# Reading an antibody interface with a Campylobacter DUF2249 protein

The target is a DUF2249 domain-containing protein from Campylobacter.

Target sequence: MDFFTDWQEFDAAGATVKFYKKSQGGVEYIGFDSRKCVPPEPMVNALVALNFVKDETKKVVMVNHKFPMGLIPKIESKFDIAREDLDGDAVKLTISLKPGAVNEGFDTDAKCHG

Starting antibody Fv, with VH and VL each numbered sequentially: VH: EVQLVQSGAEVKKPGASVKVSCKASGYTFTYYAIHWVRQAPGQGLEWIGGILPSKGATKYRRKFQGRVTMTADTSTSTVYMELSSLRSEDTAVYYCTRHNEELEDDTLDYWGQGTLVTVSS VL: DVQVTQSPSSLSASVGDRVTITCRSSQSLLTLLGINFFSWYLHKPGKAPQLLIYGASSRASGVPDRFSGSGSGTDFTLTISSLQPEDFATYYCLQSLALPLTFGQGTKVEIK

Structure prediction before any mutation:
Amino acid sequence: MDFFTDWQEFDAAGATVKFYKKSQGGVEYIGFDSRKCVPPEPMVNALVALNFVKDETKKVVMVNHKFPMGLIPKIESKFDIAREDLDGDAVKLTISLKPGAVNEGFDTDAKCHG
Amino acid sequence: EVQLVQSGAEVKKPGASVKVSCKASGYTFTYYAIHWVRQAPGQGLEWIGGILPSKGATKYRRKFQGRVTMTADTSTSTVYMELSSLRSEDTAVYYCTRHNEELEDDTLDYWGQGTLVTVSS
Amino acid sequence: DVQVTQSPSSLSASVGDRVTITCRSSQSLLTLLGINFFSWYLHKPGKAPQLLIYGASSRASGVPDRFSGSGSGTDFTLTISSLQPEDFATYYCLQSLALPLTFGQGTKVEIK
């Protein structure tokens, strides 16, 4: 099943799969499908996607081969997660920033300042 | 209890192929990727590639691309690694290992016992 | 590819010694979630590798408390506080943030 038919494809820096975006009702959704990835790729892609979500105007749609039990407990203090079960163990998650929460993002690159 | 049990040692001539099996038990087979890692005599550990059994998705280290094929049989919970066009430097112990991608355990947490593949004329 | 440089390549030590092994990654392994995708393994001839430390500093189940890991980002250290006879082995670090997965070159700990 293709979840992002009619969404606009784009390349996100650091991602290992194509990302997709669609605006609806004042919200931009950023989606990716990691069901055919080999770990650590699903985690990397999730982190890239979540770095876009700075307020209520952006949300992430993640399709994964299973519920990402390592990721969700670490983000649920700042993010709401809506889960839809798919065939087999696969899931579709819609992830949004909780009201009043702040996502400052992170610098994942080490840089030498000399 | 999680176990990964590998097929027995193989002796091959240069140019042949070898297919090593890794049977998983004690966990949901389709939940976790399996990676293959080898150690040649006097050398360190080298990642070969990995497979996600649920979809058969694979990624291979560049130097093995075109010579390695990994497959999974979900009905027997078994992963296979086939390495073709064997050379003497492919002599190594080959391990399968489970990639636990949960946050607190993002590691290679369980390993097969290893399969010695010897390539000699 | 992420490069991981491990040192020393070998060392000789006596039972009871404190040993220290280091690894350096060519890029940060610390994620947005505050977790380092970095682990340490012990490997003895004829046996499978054994996980010792995950997340840079957490001991795996059944691993004695004389093993400790420290560091974050790019610089990591494994310490054995009092070497035991069963600890003579080769130790490897692993980055697991990116494919290809990459191991350090290994540190062989030998009896003096």

All structures and effects on binding come from a model's predictions of the interface, not from measurement.

## The VH loops and the target's prolines

With VH H35I, S54L and H99I, is predicted binding better, worse or the same as for the starting design?

Worse. VH H99 lies against target P39 and P40, whereas isoleucine reaches only P39. The other swaps give up glancing contacts with target V38, P39 and H65. A flat ring may cover the prolines better, though the trial does not isolate that swap. The start remains the template, the best design so far and the basis for the next trial.

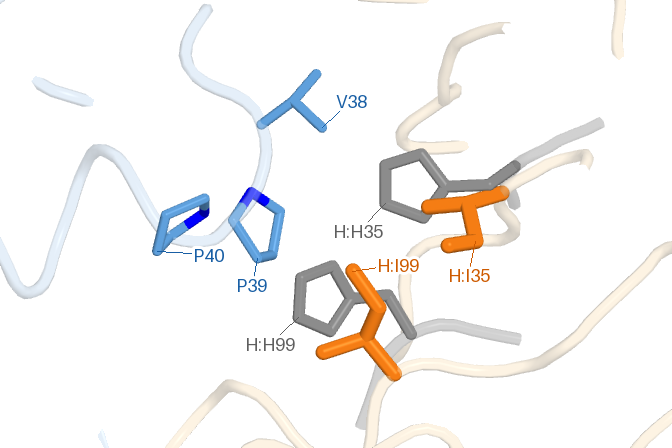
VH H99I and H35I beside target V38, P39 and P40, with old side chains gray, new ones orange and target residues blue. Dashes in these pictures mark polar contacts in a single prediction; only those that persist from model to model count as bonds in the text.

Which better describes the variant with VH A33R, VH E101Y and VL L32I: a stronger binder than the template, or a weaker one?

A far weaker one, by prediction. In the template, VH A33 and E101 rest on target P39, E101 also meets target H65 and K66, and VL L32 touches target L47 and F106. The variant cannot be placed reliably, so crowding around the proline is only a possible cause. The swaps are dropped.

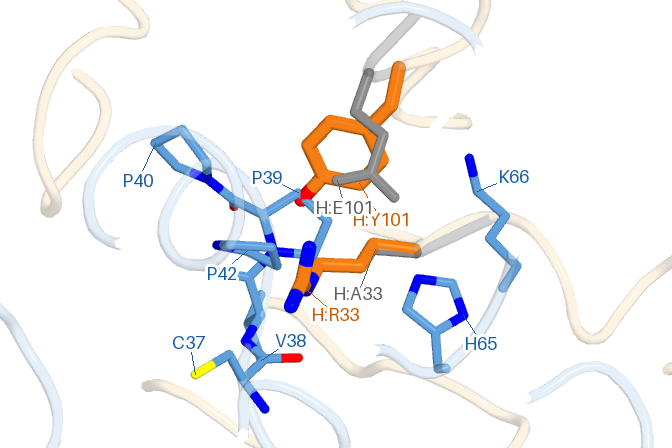
VH E101Y and A33R, laid onto the template's pose, near target P39, H65 and K66.

Does VH Y31H confer improved recognition of the target?

No; predicted recognition is essentially unaffected. Both rings sit against target K66 and D89. Histidine adds a hydrogen bond to that aspartate, but such a bond may merely replace one made with water. The template keeps tyrosine.

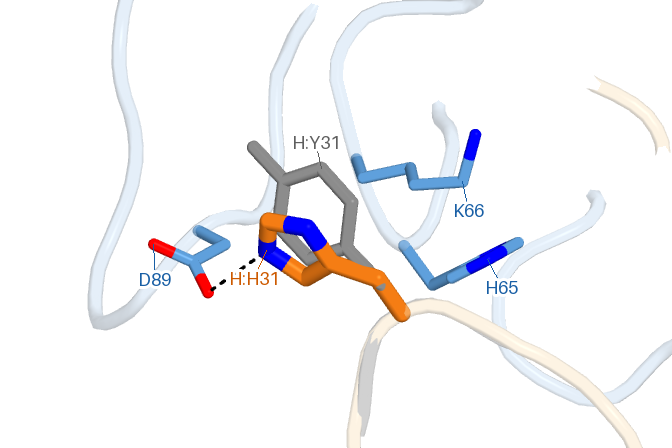
VH Y31H with target H65, K66 and D89.

What do VH H35F, E101I and L103T do to the strength of the complex?

They are predicted to weaken it greatly, and none is kept. VH H35 and L103 only graze the target in the template, while VH E101 is engaged with target P39, H65 and K66. Losing the glutamate is therefore a plausible cause, but the variant has no dependable pose to show it.

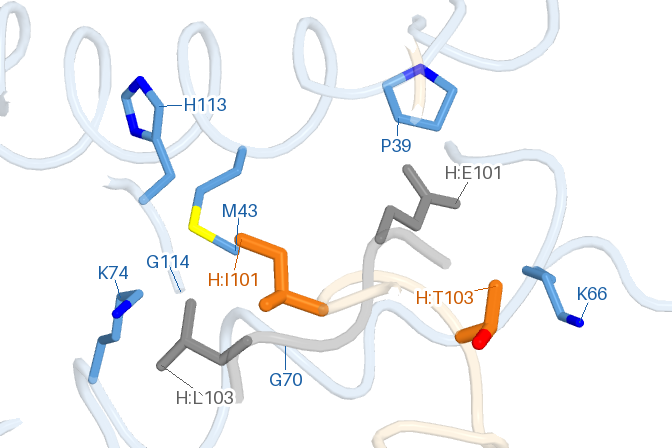
VH E101I and L103T near target P39, K66, G70 and K74.

## The VL loops and the target's helices

Is the VL T31M variant a stronger binder?

Yes, it is predicted to be stronger. Threonine at this CDR-L1 position touches target L47, while methionine spans both V44 and L47. Nearby, VL L32 gains target L50 and VL F37 gains target V44, and VH H35 now hydrogen-bonds to the backbone of target P39. A longer, flexible, nonpolar side chain seems to suit this hydrophobic helix face. The variant becomes the template.

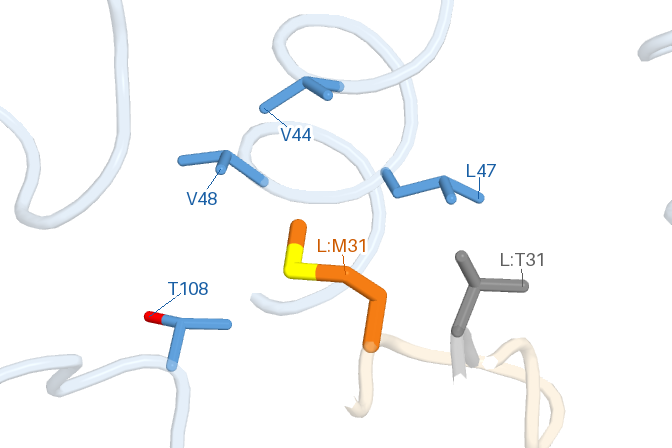
VL T31M against target V44, L47 and V48.

With VH E101T, VL L97A and VL L101G, is binding better, worse or the same as for the template?

Far worse, in the prediction. VH E101 contacts target P39, VL L97 covers target V44, and VL L101 brushes target P40. Shortening all these side chains could leave the interface underfilled, although the variant's position is too uncertain to confirm this. The template stands.

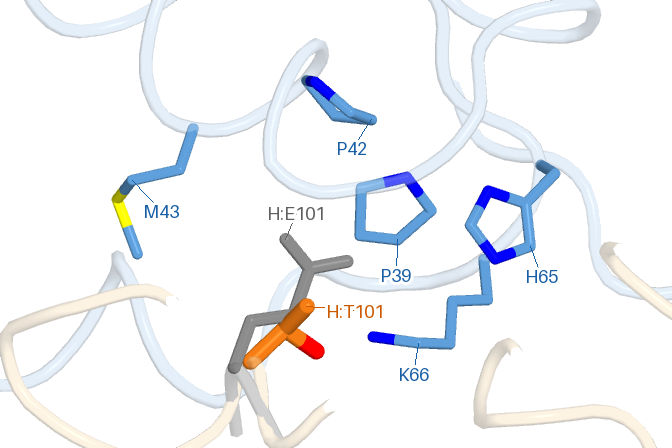
VH E101T, laid onto the template's pose, near target P39, H65 and K66.

Is the variant with VH T58N, VH K59Q and VL L33W better described as a stronger binder or a weaker one?

A much weaker one, as modelled. VH Q59 still touches target V38 but loses lysine's salt bridge to target E41, while VH position 58 stays marginal. VL W33 leaves target K74 for L47, I75, F79 and D107, and hydrogen-bonds to target N103. The antibody shifts, and VH H35 and H99 lose their hydrogen bonds to the backbone of target P39. The tryptophan's new contacts may come at the expense of the overall fit. Nothing carries forward.

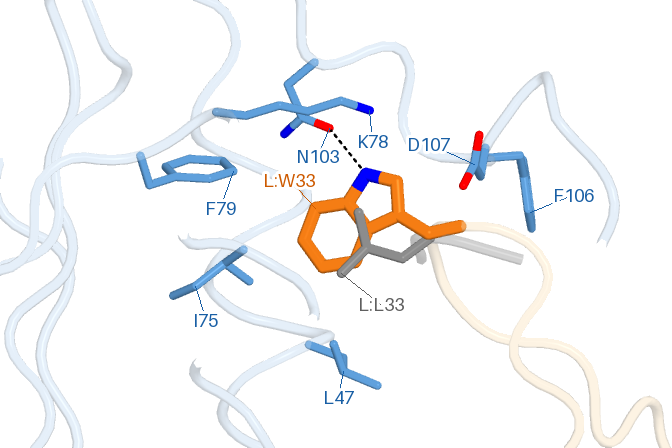
VL L33W among target L47, I75, F79, N103 and D107.

## CDR-H2 and target H65

Does VH L52H improve recognition of the target?

No; computed recognition is about the same. Histidine keeps leucine's contact with target H65, adds a hydrogen bond to it and reaches target P39. VH E101 also gains a backbone hydrogen bond with target G70. However, VH H35 and H99 lose their bonds to the backbone of target P39, so gains and losses may cancel. The swap is not adopted.

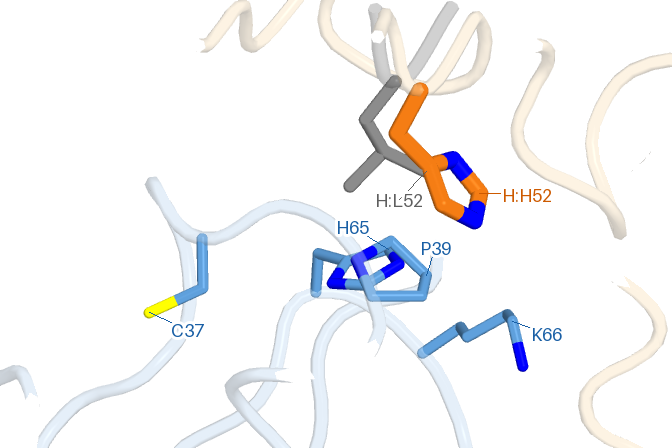
VH L52H beside target P39 and H65.

What does VH L52V do to the strength of the complex?

It strengthens the modelled complex. Valine retains target H65 and adds target V38, while VH K55 settles against that same histidine. Some contacts lapse, including the hydrogen bond from VH H99 to target P39, so the contacts explain the gain only in part. A compact, branched side chain may fit more easily between these target loops. VH V52 joins VL M31 in the template.

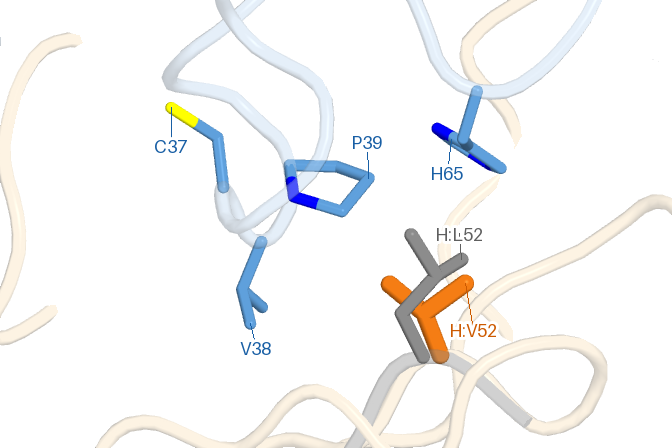
VH L52V with target C37, V38, P39 and H65.

## Around the target's lysines

Is the VL I35V variant a stronger binder?

No, it is expected to be weaker. Isoleucine spans target L47 and K74, but valine, one carbon smaller, holds only K74. VL M31 also slips off target V44. The extra reach toward the hydrophobic helix appears useful, and isoleucine stays.

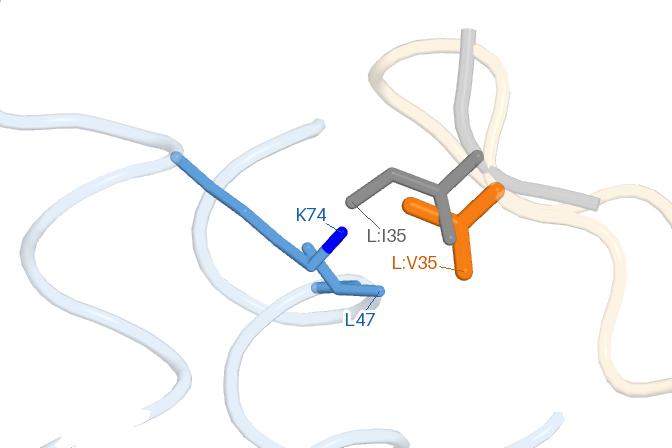
VL I35V with target L47 and K74.

With VH E101D, VH T107S and VL L97K, is binding better, worse or the same as for the template?

About the same, by prediction. VH D101 stays on target P39 but lacks glutamate's salt bridge to target K66, which suggests that this bridge is dispensable. VL K97 only skims target V44, where leucine sat firmly, and VH position 107 makes no lasting contact either way. Small rearrangements in CDR-L1 may compensate. The template is unchanged.

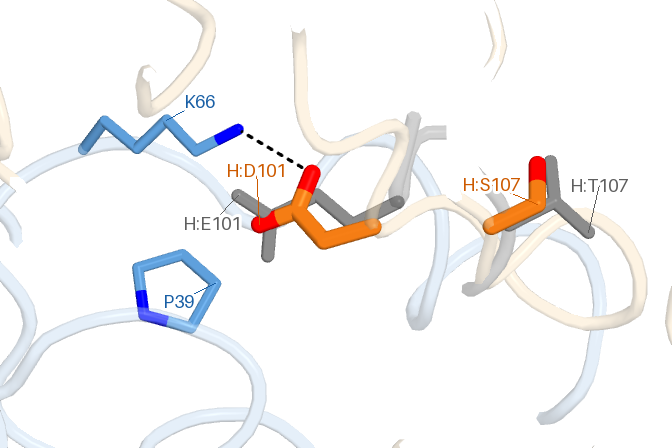
VH E101D and T107S, shown with target P39 and K66.

Which better describes the VH A57E variant: a stronger binder than the template, or a weaker one?

Neither; it is predicted to bind equivalently. Alanine and glutamate both lean on target K36, and no salt bridge appears. Opposite charges need not pair just because they are neighbours, since water competes for both. Alanine remains.

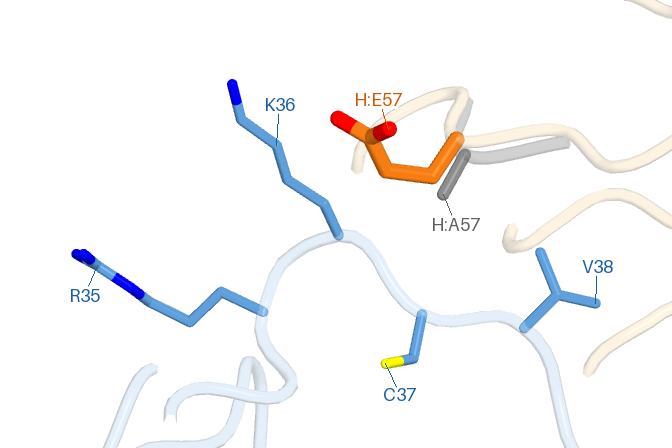
VH A57E beside target R35, K36, C37 and V38.

Do VH E101G, VL S28N and VL L99H confer improved recognition of the target?

No, predicted recognition worsens sharply. VH G101 loses the salt bridge to target K66 and most of the contact with target P39. VL H99 keeps leucine's partners, target V38, P40 and E41, and adds a hydrogen bond to the backbone of target P39. VL position 28 stays peripheral. Glycine, which removes a side chain and can loosen CDR-H3, is the likeliest cause, though it is not tested alone. The swaps are set aside.

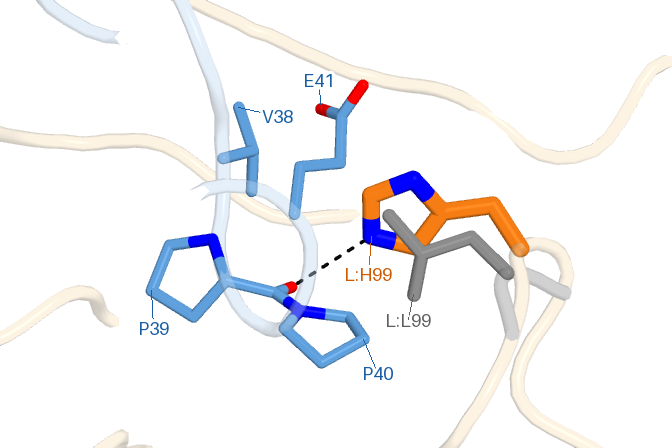
VL L99H against target V38, P39, P40 and E41.

## The VH contacts with the target's loops

What do VH Y31D, K55N and H99F do to the strength of the complex?

They are predicted to strengthen it. Where tyrosine only brushed target K66, VH D31 makes a backbone hydrogen bond to it and touches target M69. VH N55 trades contact with target H65 for a hydrogen bond to the backbone of target R35. VH F99 covers target P39 and P40 as histidine did, but with a less polar ring. Aromatic faces pair well with proline, and a more negative binder surface may suit these basic loops, but no single swap can take the credit. All three enter the template.

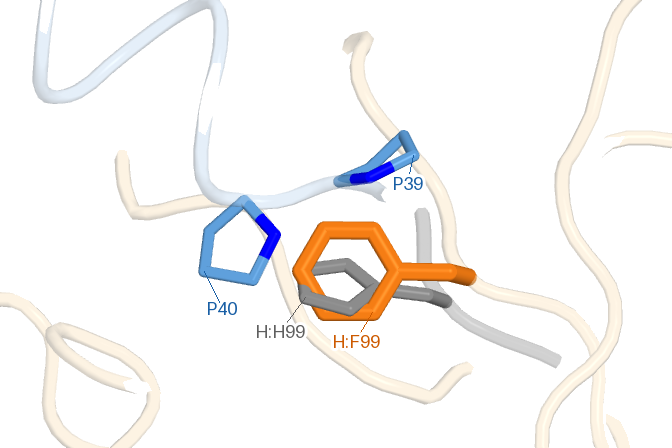
VH H99F against target P39 and P40.

Is the VH F99Y variant a stronger binder?

No, it is expected to bind about as well. Either ring lies on target P39 and P40, and tyrosine's hydroxyl finds no new partner on the target. The ring itself seems to be what counts. Phenylalanine stays.

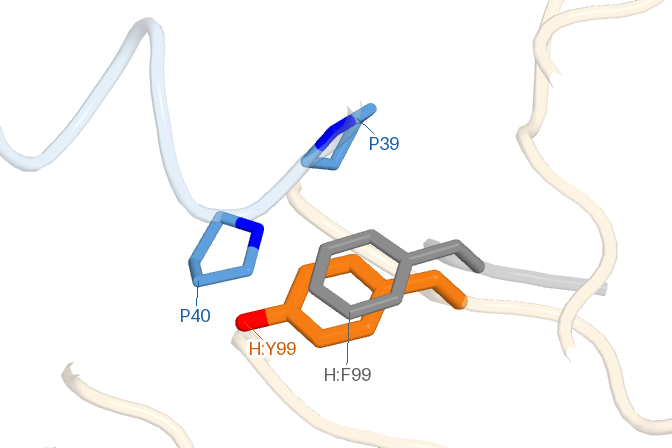
VH F99Y against target P39 and P40.

Is the VH D31E variant better, worse or the same as the template for binding the target?

Much the same, as computed. Glutamate gives up the hydrogen bond to target K66 and the contact with target M69, and only grazes the lysine. Those interactions therefore appear to contribute little. The template keeps aspartate.

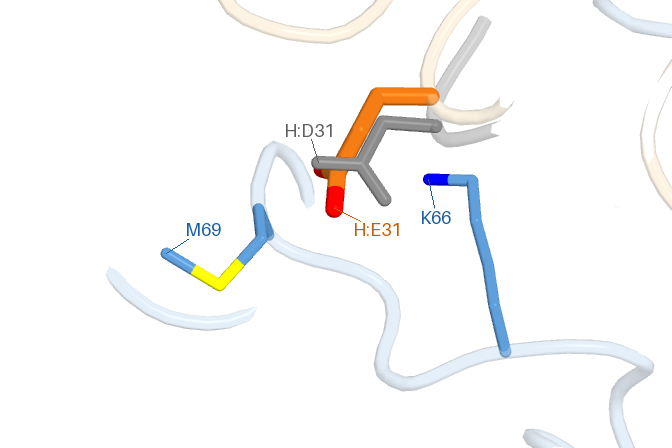
VH D31E near target K66 and M69.

## The whole interface

The best design carries VL T31M with VH Y31D, L52V, K55N and H99F. It is predicted to bind far better than the start, and its interface is modelled with confidence.

Its sequence: VH: EVQLVQSGAEVKKPGASVKVSCKASGYTFTDYAIHWVRQAPGQGLEWIGGIVPSNGATKYRRKFQGRVTMTADTSTSTVYMELSSLRSEDTAVYYCTRFNEELEDDTLDYWGQGTLVTVSS VL: DVQVTQSPSSLSASVGDRVTITCRSSQSLLMLLGINFFSWYLHKPGKAPQLLIYGASSRASGVPDRFSGSGSGTDFTLTISSLQPEDFATYYCLQSLALPLTFGQGTKVEIK

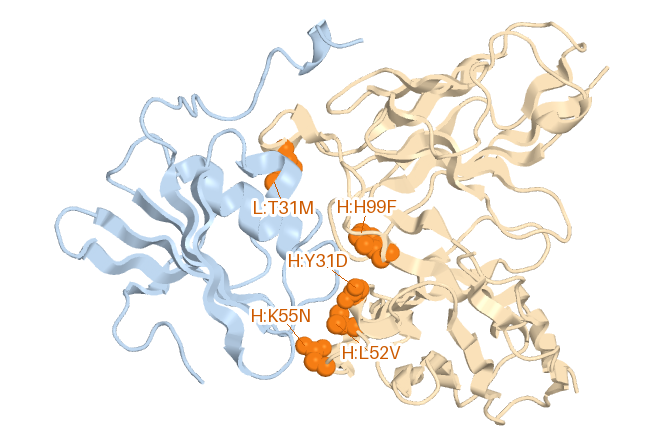
The whole final complex, with the target pale blue, the binder pale orange and the side chains that differ from the start as orange spheres.

The predictions favor a binder that covers both the target's V38–P40 loop and its neighbouring hydrophobic helix. At the loop, they favor an aromatic ring at VH 99, either phenylalanine or tyrosine, and a compact valine at VH 52. VH A33, VH H35 and VL L99 complete that surface, while VH K59 pairs with target E41.

Along the helices, they favor nonpolar side chains with enough reach: methionine over threonine at VL 31, and isoleucine over valine at VL 35. VL L32, L33, F37 and L97 add cover for target M43, V44, L47, L50, K74 and I75.

At VH 101, an acidic residue resting on target P39 looks safest. The variant with aspartate holds level, while those with tyrosine, isoleucine, threonine or glycine fall far behind, though always alongside other swaps. The predictions also discourage combining a bulky VL 33 with loss of the VH K59 charge. VH 31 and 57 appear tolerant of the swaps tried, and an extra hydrogen bond or a nearby opposite charge does not by itself promise stronger predicted binding.